Substitutions in a nanobody facing a DUF6894 domain

Target, a DUF6894 domain-containing protein from Microvirga: MPRYFFDTYDGERFFPDEEGQELEDTEAAKREAERALSDMARDGLPDGDQRSFIVSVRAEAGQVVLRAALSLVVEYPSRAQD
Starting binder, a nanobody: DVQLVESGGGLVQPGGSLRLSCAASGRTDSLAATGWFRQAPGKEREFVVAISRSGRTYDAVSLEGRFTISRDNAKNTVYLQINSLRPEDTAVYYCASRKSSIIVSANIWKRADYWGQGTLVTVSS

The site combines helix residues Glu32, Arg35, Ala36, Asp39, Met40, Arg42 and Asp43, strand residues Phe6 and Thr8, and a loop surface running from Asp10 to Gln21. Much of it is acidic, with greasy patches between the charges. In the starting model, the binder's CDR2 (Ser52, Ser54, Arg56) reaches the target's Glu19 region, while its CDR3 (residues 100 to 111) covers the strands and helices. Binder numbering simply counts along the chain. All structures and all verdicts here are computed, not measured. Each variant is compared with the running best, which at first is the starting binder.

Q: Ser52 in CDR2 hydrogen-bonds to the target's Glu19, and Ser105 in CDR3 bonds to Asp39 and Asp43. What do S52T and S105G do together?
A: This variant outperforms the start in silico by a wide margin and becomes the running best. Thr52 now packs against Glu19, and Gly105 keeps only a light touch on Asp43. Elsewhere, the binder's Asp59 gains a salt bridge with the target's Arg13, which may repay the lost polar contacts. The two effects cannot be separated.

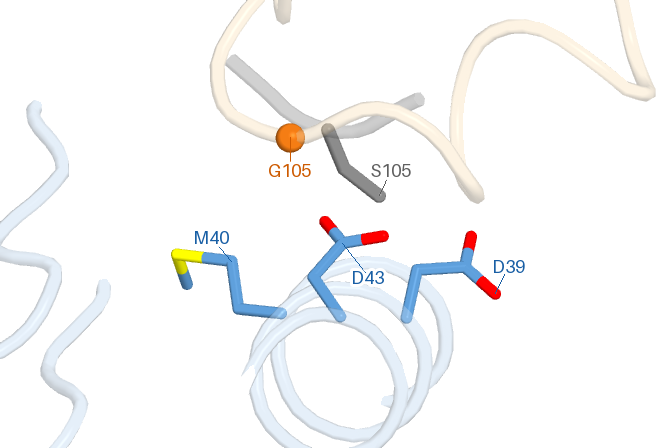
S105G near the target's Asp39, Met40 and Asp43, with the old side chain gray, the new one orange and the target residues blue. The close-ups each come from a single predicted structure, whose polar contacts are dashed; the text goes by what most predictions agree on, which may be fewer bonds.

Q: Thr52 lies on Glu19, and Ile102 in CDR3 packs against the target's Phe6 and Ala36. How do T52Y and I102P fare?
A: Predicted binding is greatly reduced, and the running best stays. The model finds no reliable placement, so there are no new contacts to compare. Proline's rigidity may not suit this loop, though T52Y could equally be to blame.

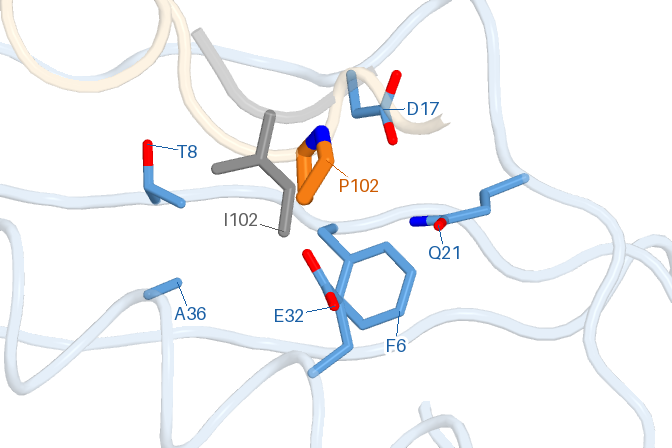
I102P with the target's Phe6, Thr8, Asp17, Gln21, Glu32 and Ala36.

Q: Ser100 hydrogen-bonds to the target's Gln21, and Arg111 forms a salt bridge with Asp39 while lying against Arg35. What follows from S100G and R111K?
A: The calculation strongly disfavors the pair, which is not kept. Again no trustworthy pose emerges. Glycine has no side chain to bond to Gln21, which may contribute; lysine keeps the positive charge, so charge alone does not explain the drop.

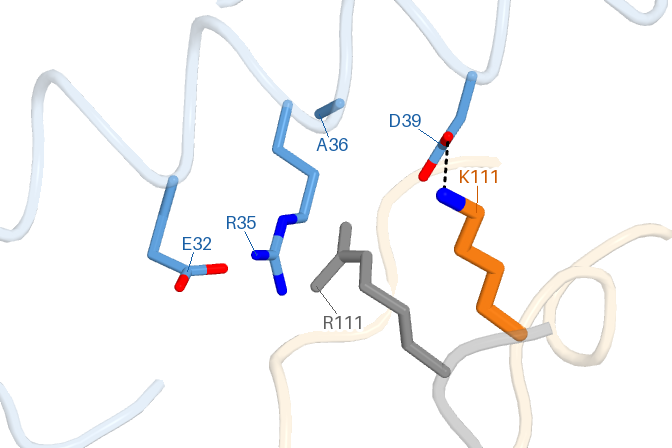
R111K with the target's Glu32, Arg35, Ala36 and Asp39.

Q: Two CDR2 neighbors face Glu19: Thr52 packs on it, and Ser54 bonds to it through both backbone and side chain. What if they become larger, with T52Y and S54R?
A: Predicted affinity is far lower, and the running best is unchanged. Tyr52 and Arg54 both still pack on Glu19, and the backbone bond at 54 survives, but the side-chain bond goes. So does the salt bridge between the binder's Asp59 and the target's Arg13. The added bulk may disturb how CDR2 settles.

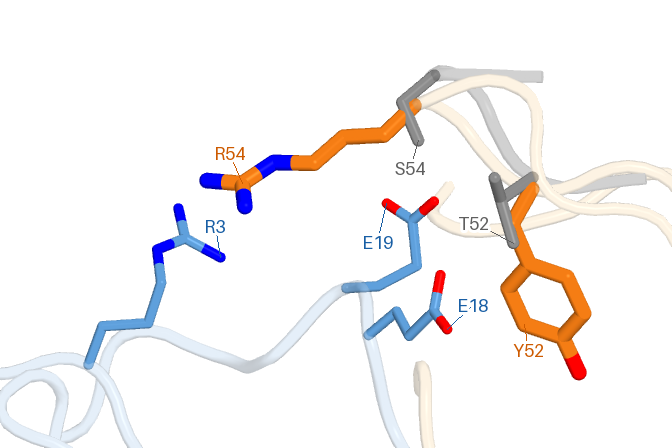
S54R and T52Y near the target's Arg3, Glu18 and Glu19, with the old binder laid onto the new pose.

Q: What do S54P, at that same Glu19 contact, and I102F, at the Phe6 and Ala36 patch, do in combination?
A: This variant underperforms in silico, badly, and is dropped. No dependable pose is found. Phenylalanine is as greasy as isoleucine but larger, so it may not fit; the rigid proline is an equally open suspect.

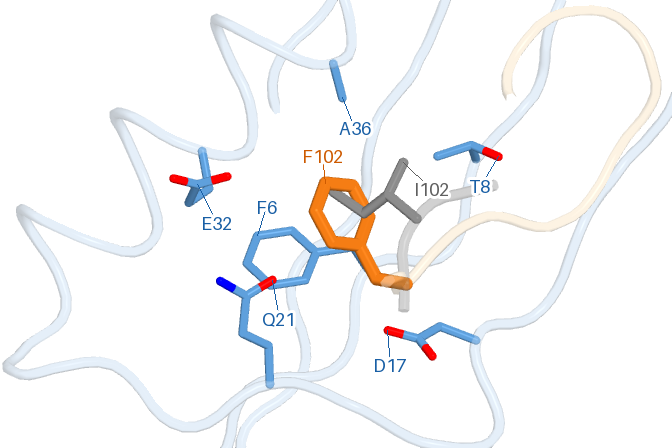
I102F with the target's Phe6, Thr8, Asp17, Gln21, Glu32 and Ala36.

Q: In CDR2, Arg56 packs on the target's Pro16 and Glu18, and Tyr58 on Arg13 and Phe15. What do R56S and Y58W bring?
A: The pair is favored by the calculation and becomes the running best. Ser56 shifts to Phe15, while Trp58 keeps both of tyrosine's partners and adds Asp10. Tryptophan's broader aromatic surface plausibly helps, but the share due to R56S is unknown.

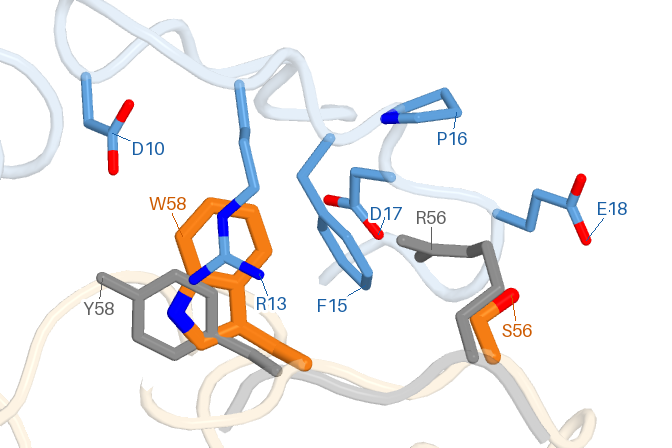
Y58W and R56S with the target's Asp10, Arg13, Phe15, Pro16, Asp17 and Glu18.

Q: Thr57 only grazes the target's Phe15, and Ala106 bonds to Asp43 through its backbone. Do T57F and A106H matter?
A: Predicted binding is essentially unchanged, so the running best is kept. Phe57 still only grazes Phe15, and His106 retains the backbone bond. That bond does not rely on the side chain, which may be why the swap is tolerated.

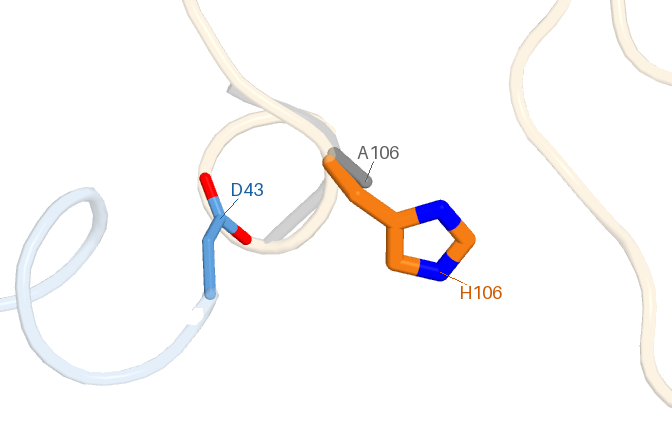
A106H beside the target's Asp43.

Q: Thr52 now packs on Phe15 and Glu19 and hydrogen-bonds to Glu19, while Gly105 lightly touches Asp43. Do positive charges help here, as T52K and G105R?
A: Predicted affinity falls sharply, and neither substitution is carried forward. The model gives no reliable pose. Opposite charges look attractive on paper, but these long side chains may need more room than the interface offers.

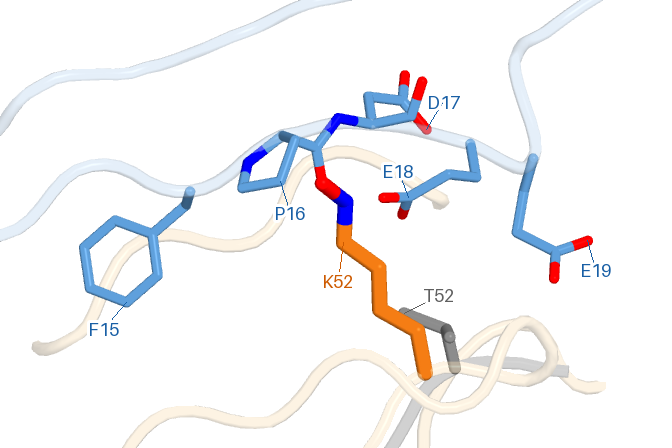
T52K with the target's Phe15, Pro16, Asp17, Glu18 and Glu19.

Q: What happens with T57R, at the edge near Phe15, and I108E, where Ile108 packs on the target's Ala36 and Asp39?
A: The variant is disfavored by the calculation, and the running best stands. Arg57 makes no more of Phe15 than threonine does. Glu108 still packs on Ala36 and Asp39, but now sets a negative charge beside Asp39, and that repulsion is a likely cost.

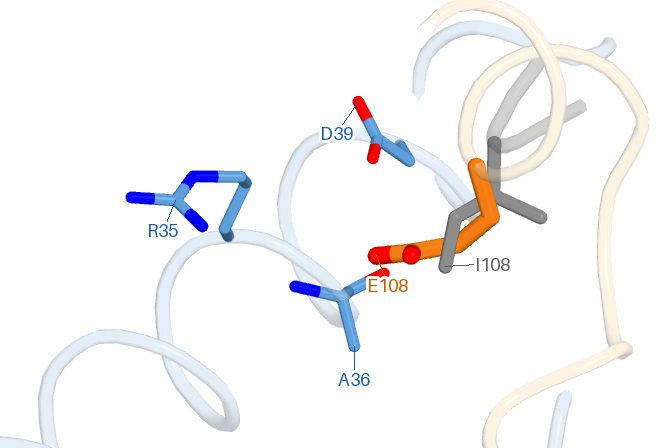
I108E with the target's Arg35, Ala36 and Asp39.

Q: Ser101 bonds to the target's Asp17 and Gln21 and packs on Glu19 and Gly20. Can the gentle changes S101T and I108L be absorbed?
A: No: predicted binding is much reduced, and the pair is set aside. Thr101 keeps every one of serine's contacts, while Leu108 loses Ala36. Thr52 also loses its hold on Glu19, although the binder's Arg53 gains a salt bridge there. These contacts do not fully explain so large a drop.

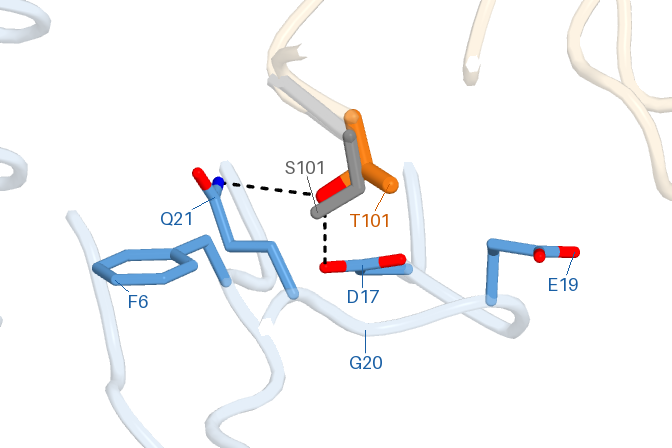
S101T with the target's Phe6, Asp17, Glu19, Gly20 and Gln21.

Q: What do the adjacent CDR3 substitutions G105H and A106G do near Asp43?
A: They underperform in silico by a large margin, leaving the running best in place. The whole pose shifts. His105 gains a hydrogen bond to the target's Asp10 and packs on Phe15, but Gly106 loses the backbone bond to Asp43, and Trp58 no longer packs on Arg13. Histidine's bulk may force the shift, though glycine's flexibility could also contribute.

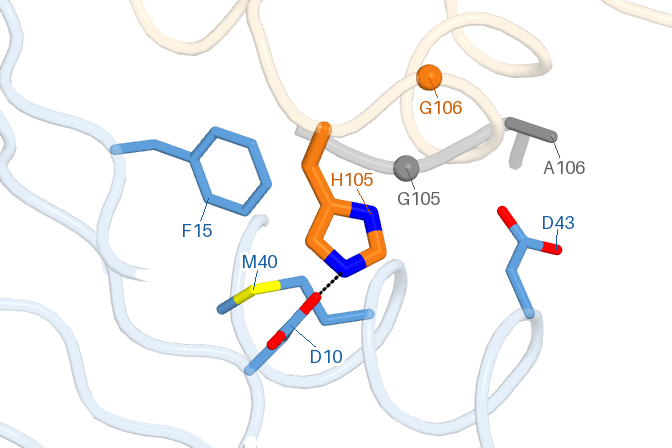
G105H and A106G with the target's Asp10, Phe15, Met40 and Asp43.

Q: Val104 packs on the target's Thr8, Phe15 and Met40, and Arg111 holds Asp39. What if they become V104S and R111F?
A: Predicted affinity is lower, and the running best remains. Ser104 gains a hydrogen bond to Thr8 but gives up Phe15 and Met40. Phe111 makes no lasting contact, so the salt bridge to Asp39 is gone. An uncharged ring cannot replace it, which may account for part of the loss.

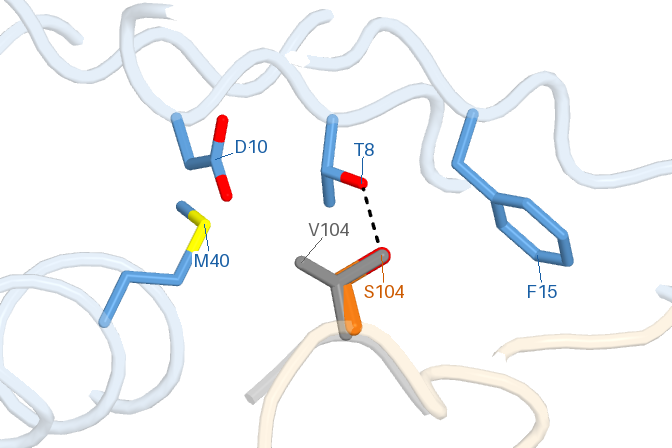
V104S with the target's Thr8, Asp10, Phe15 and Met40.

Q: How does the interface respond to S101G and I108F?
A: The calculation disfavors them heavily, and they are not adopted. Gly101 merely brushes the loop, without serine's bonds to Asp17 and Gln21, whereas Phe108 still packs on Ala36 and Asp39. The salt bridge between the binder's Asp59 and the target's Arg13 also disappears. Losing serine's polar group is a plausible factor, but the pairing leaves this unproven.

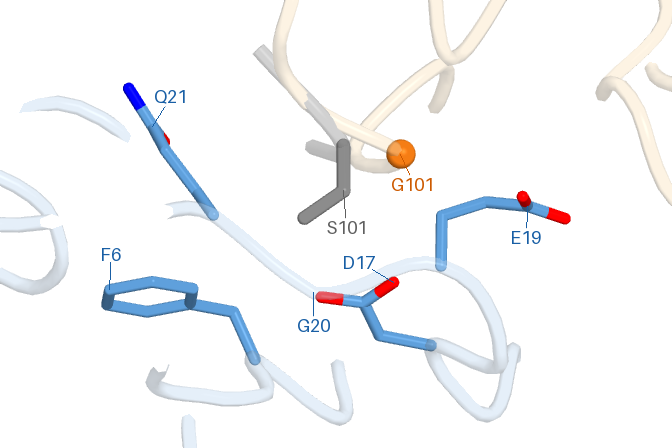
S101G with the target's Phe6, Asp17, Glu19, Gly20 and Gln21.

Q: Ser54 faces acidic Glu19, and Arg98 makes no steady contact with the target. What do S54D and R98K do?
A: Predicted binding is improved, and this variant becomes the running best. Asp54 keeps the backbone bond to Glu19 and packs on Glu18 and Glu19, despite the like charge. Lys98 stays out of contact. The binder's Arg53 now forms a salt bridge with Glu19, which may offset the repulsion.

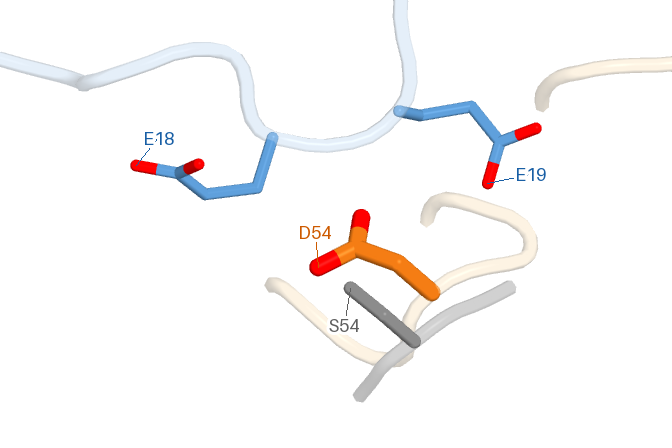
S54D beside the target's Glu18 and Glu19.

Q: Ala32 in CDR1 lightly touches the target's Glu19 and Gly20, and Lys99 lightly touches Gln21. What do A32G and K99E change?
A: Predicted affinity drops steeply, and the running best holds. No credible pose results. Swapping a positive charge for a negative one near so acidic a surface may be harmful, but A32G is not cleared.

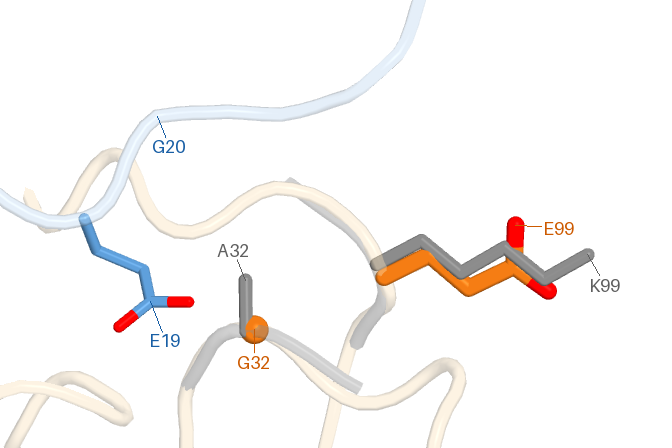
K99E and A32G near the target's Glu19 and Gly20, with the variant laid onto the earlier design's pose.

Q: What if position 54 returns to serine and the tryptophan gives way to a smaller side chain, as D54S and W58L?
A: The variant underperforms in silico, and the running best is retained. Ser54 recovers its side-chain bond to Glu19 but no longer packs on Glu18. Leu58 keeps Phe15 and loses Asp10 and Arg13, as might be expected of a smaller, non-aromatic group.

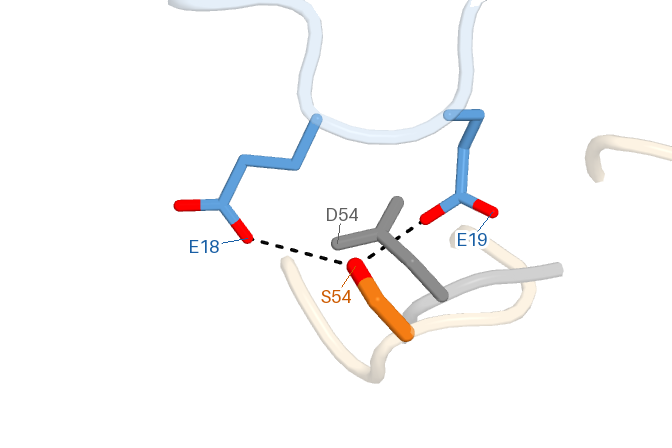
D54S beside the target's Glu18 and Glu19.

The overall best therefore carries S52T, S54D, R56S, Y58W, R98K and S105G, and is predicted to be far better than the start: DVQLVESGGGLVQPGGSLRLSCAASGRTDSLAATGWFRQAPGKEREFVVAITRDGSTWDAVSLEGRFTISRDNAKNTVYLQINSLRPEDTAVYYCASKKSSIIVGANIWKRADYWGQGTLVTVSS

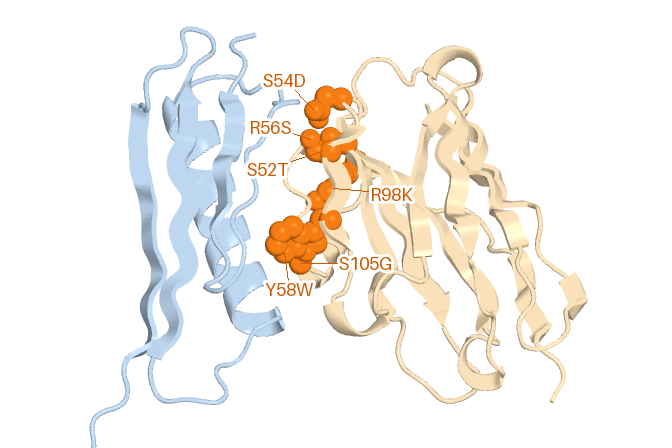
The whole final complex, with the target pale blue, the binder pale orange, and the side chains that differ from the start as orange spheres.

What does this target want from a binder? The predictions favor a CDR2 that meets the Glu19 loop with compact side chains at 52 and 54: threonine at 52, and aspartate at 54 with Arg53 free to pair with Glu19. They also favor a broad aromatic at 58, over Arg13 and Phe15, next to an aspartate at 59 that can pair with Arg13. In CDR3, Ser101 suits the polar loop, Ile102 and Val104 cover greasy patches, Ile108 lies along the helix, and Arg111 answers Asp39. Position 105 does best as glycine, and 106 mainly contributes its backbone.

The predictions caution against large side chains at 52 and 105, proline at 54 or 102, and added negative charge at 99 or 108. Even mild changes at 101 and 108 coincide with losses. Negative charge is not always harmful, as Asp54 shows. Because every variant here pairs two substitutions, these are leanings about positions, not proof about single residues.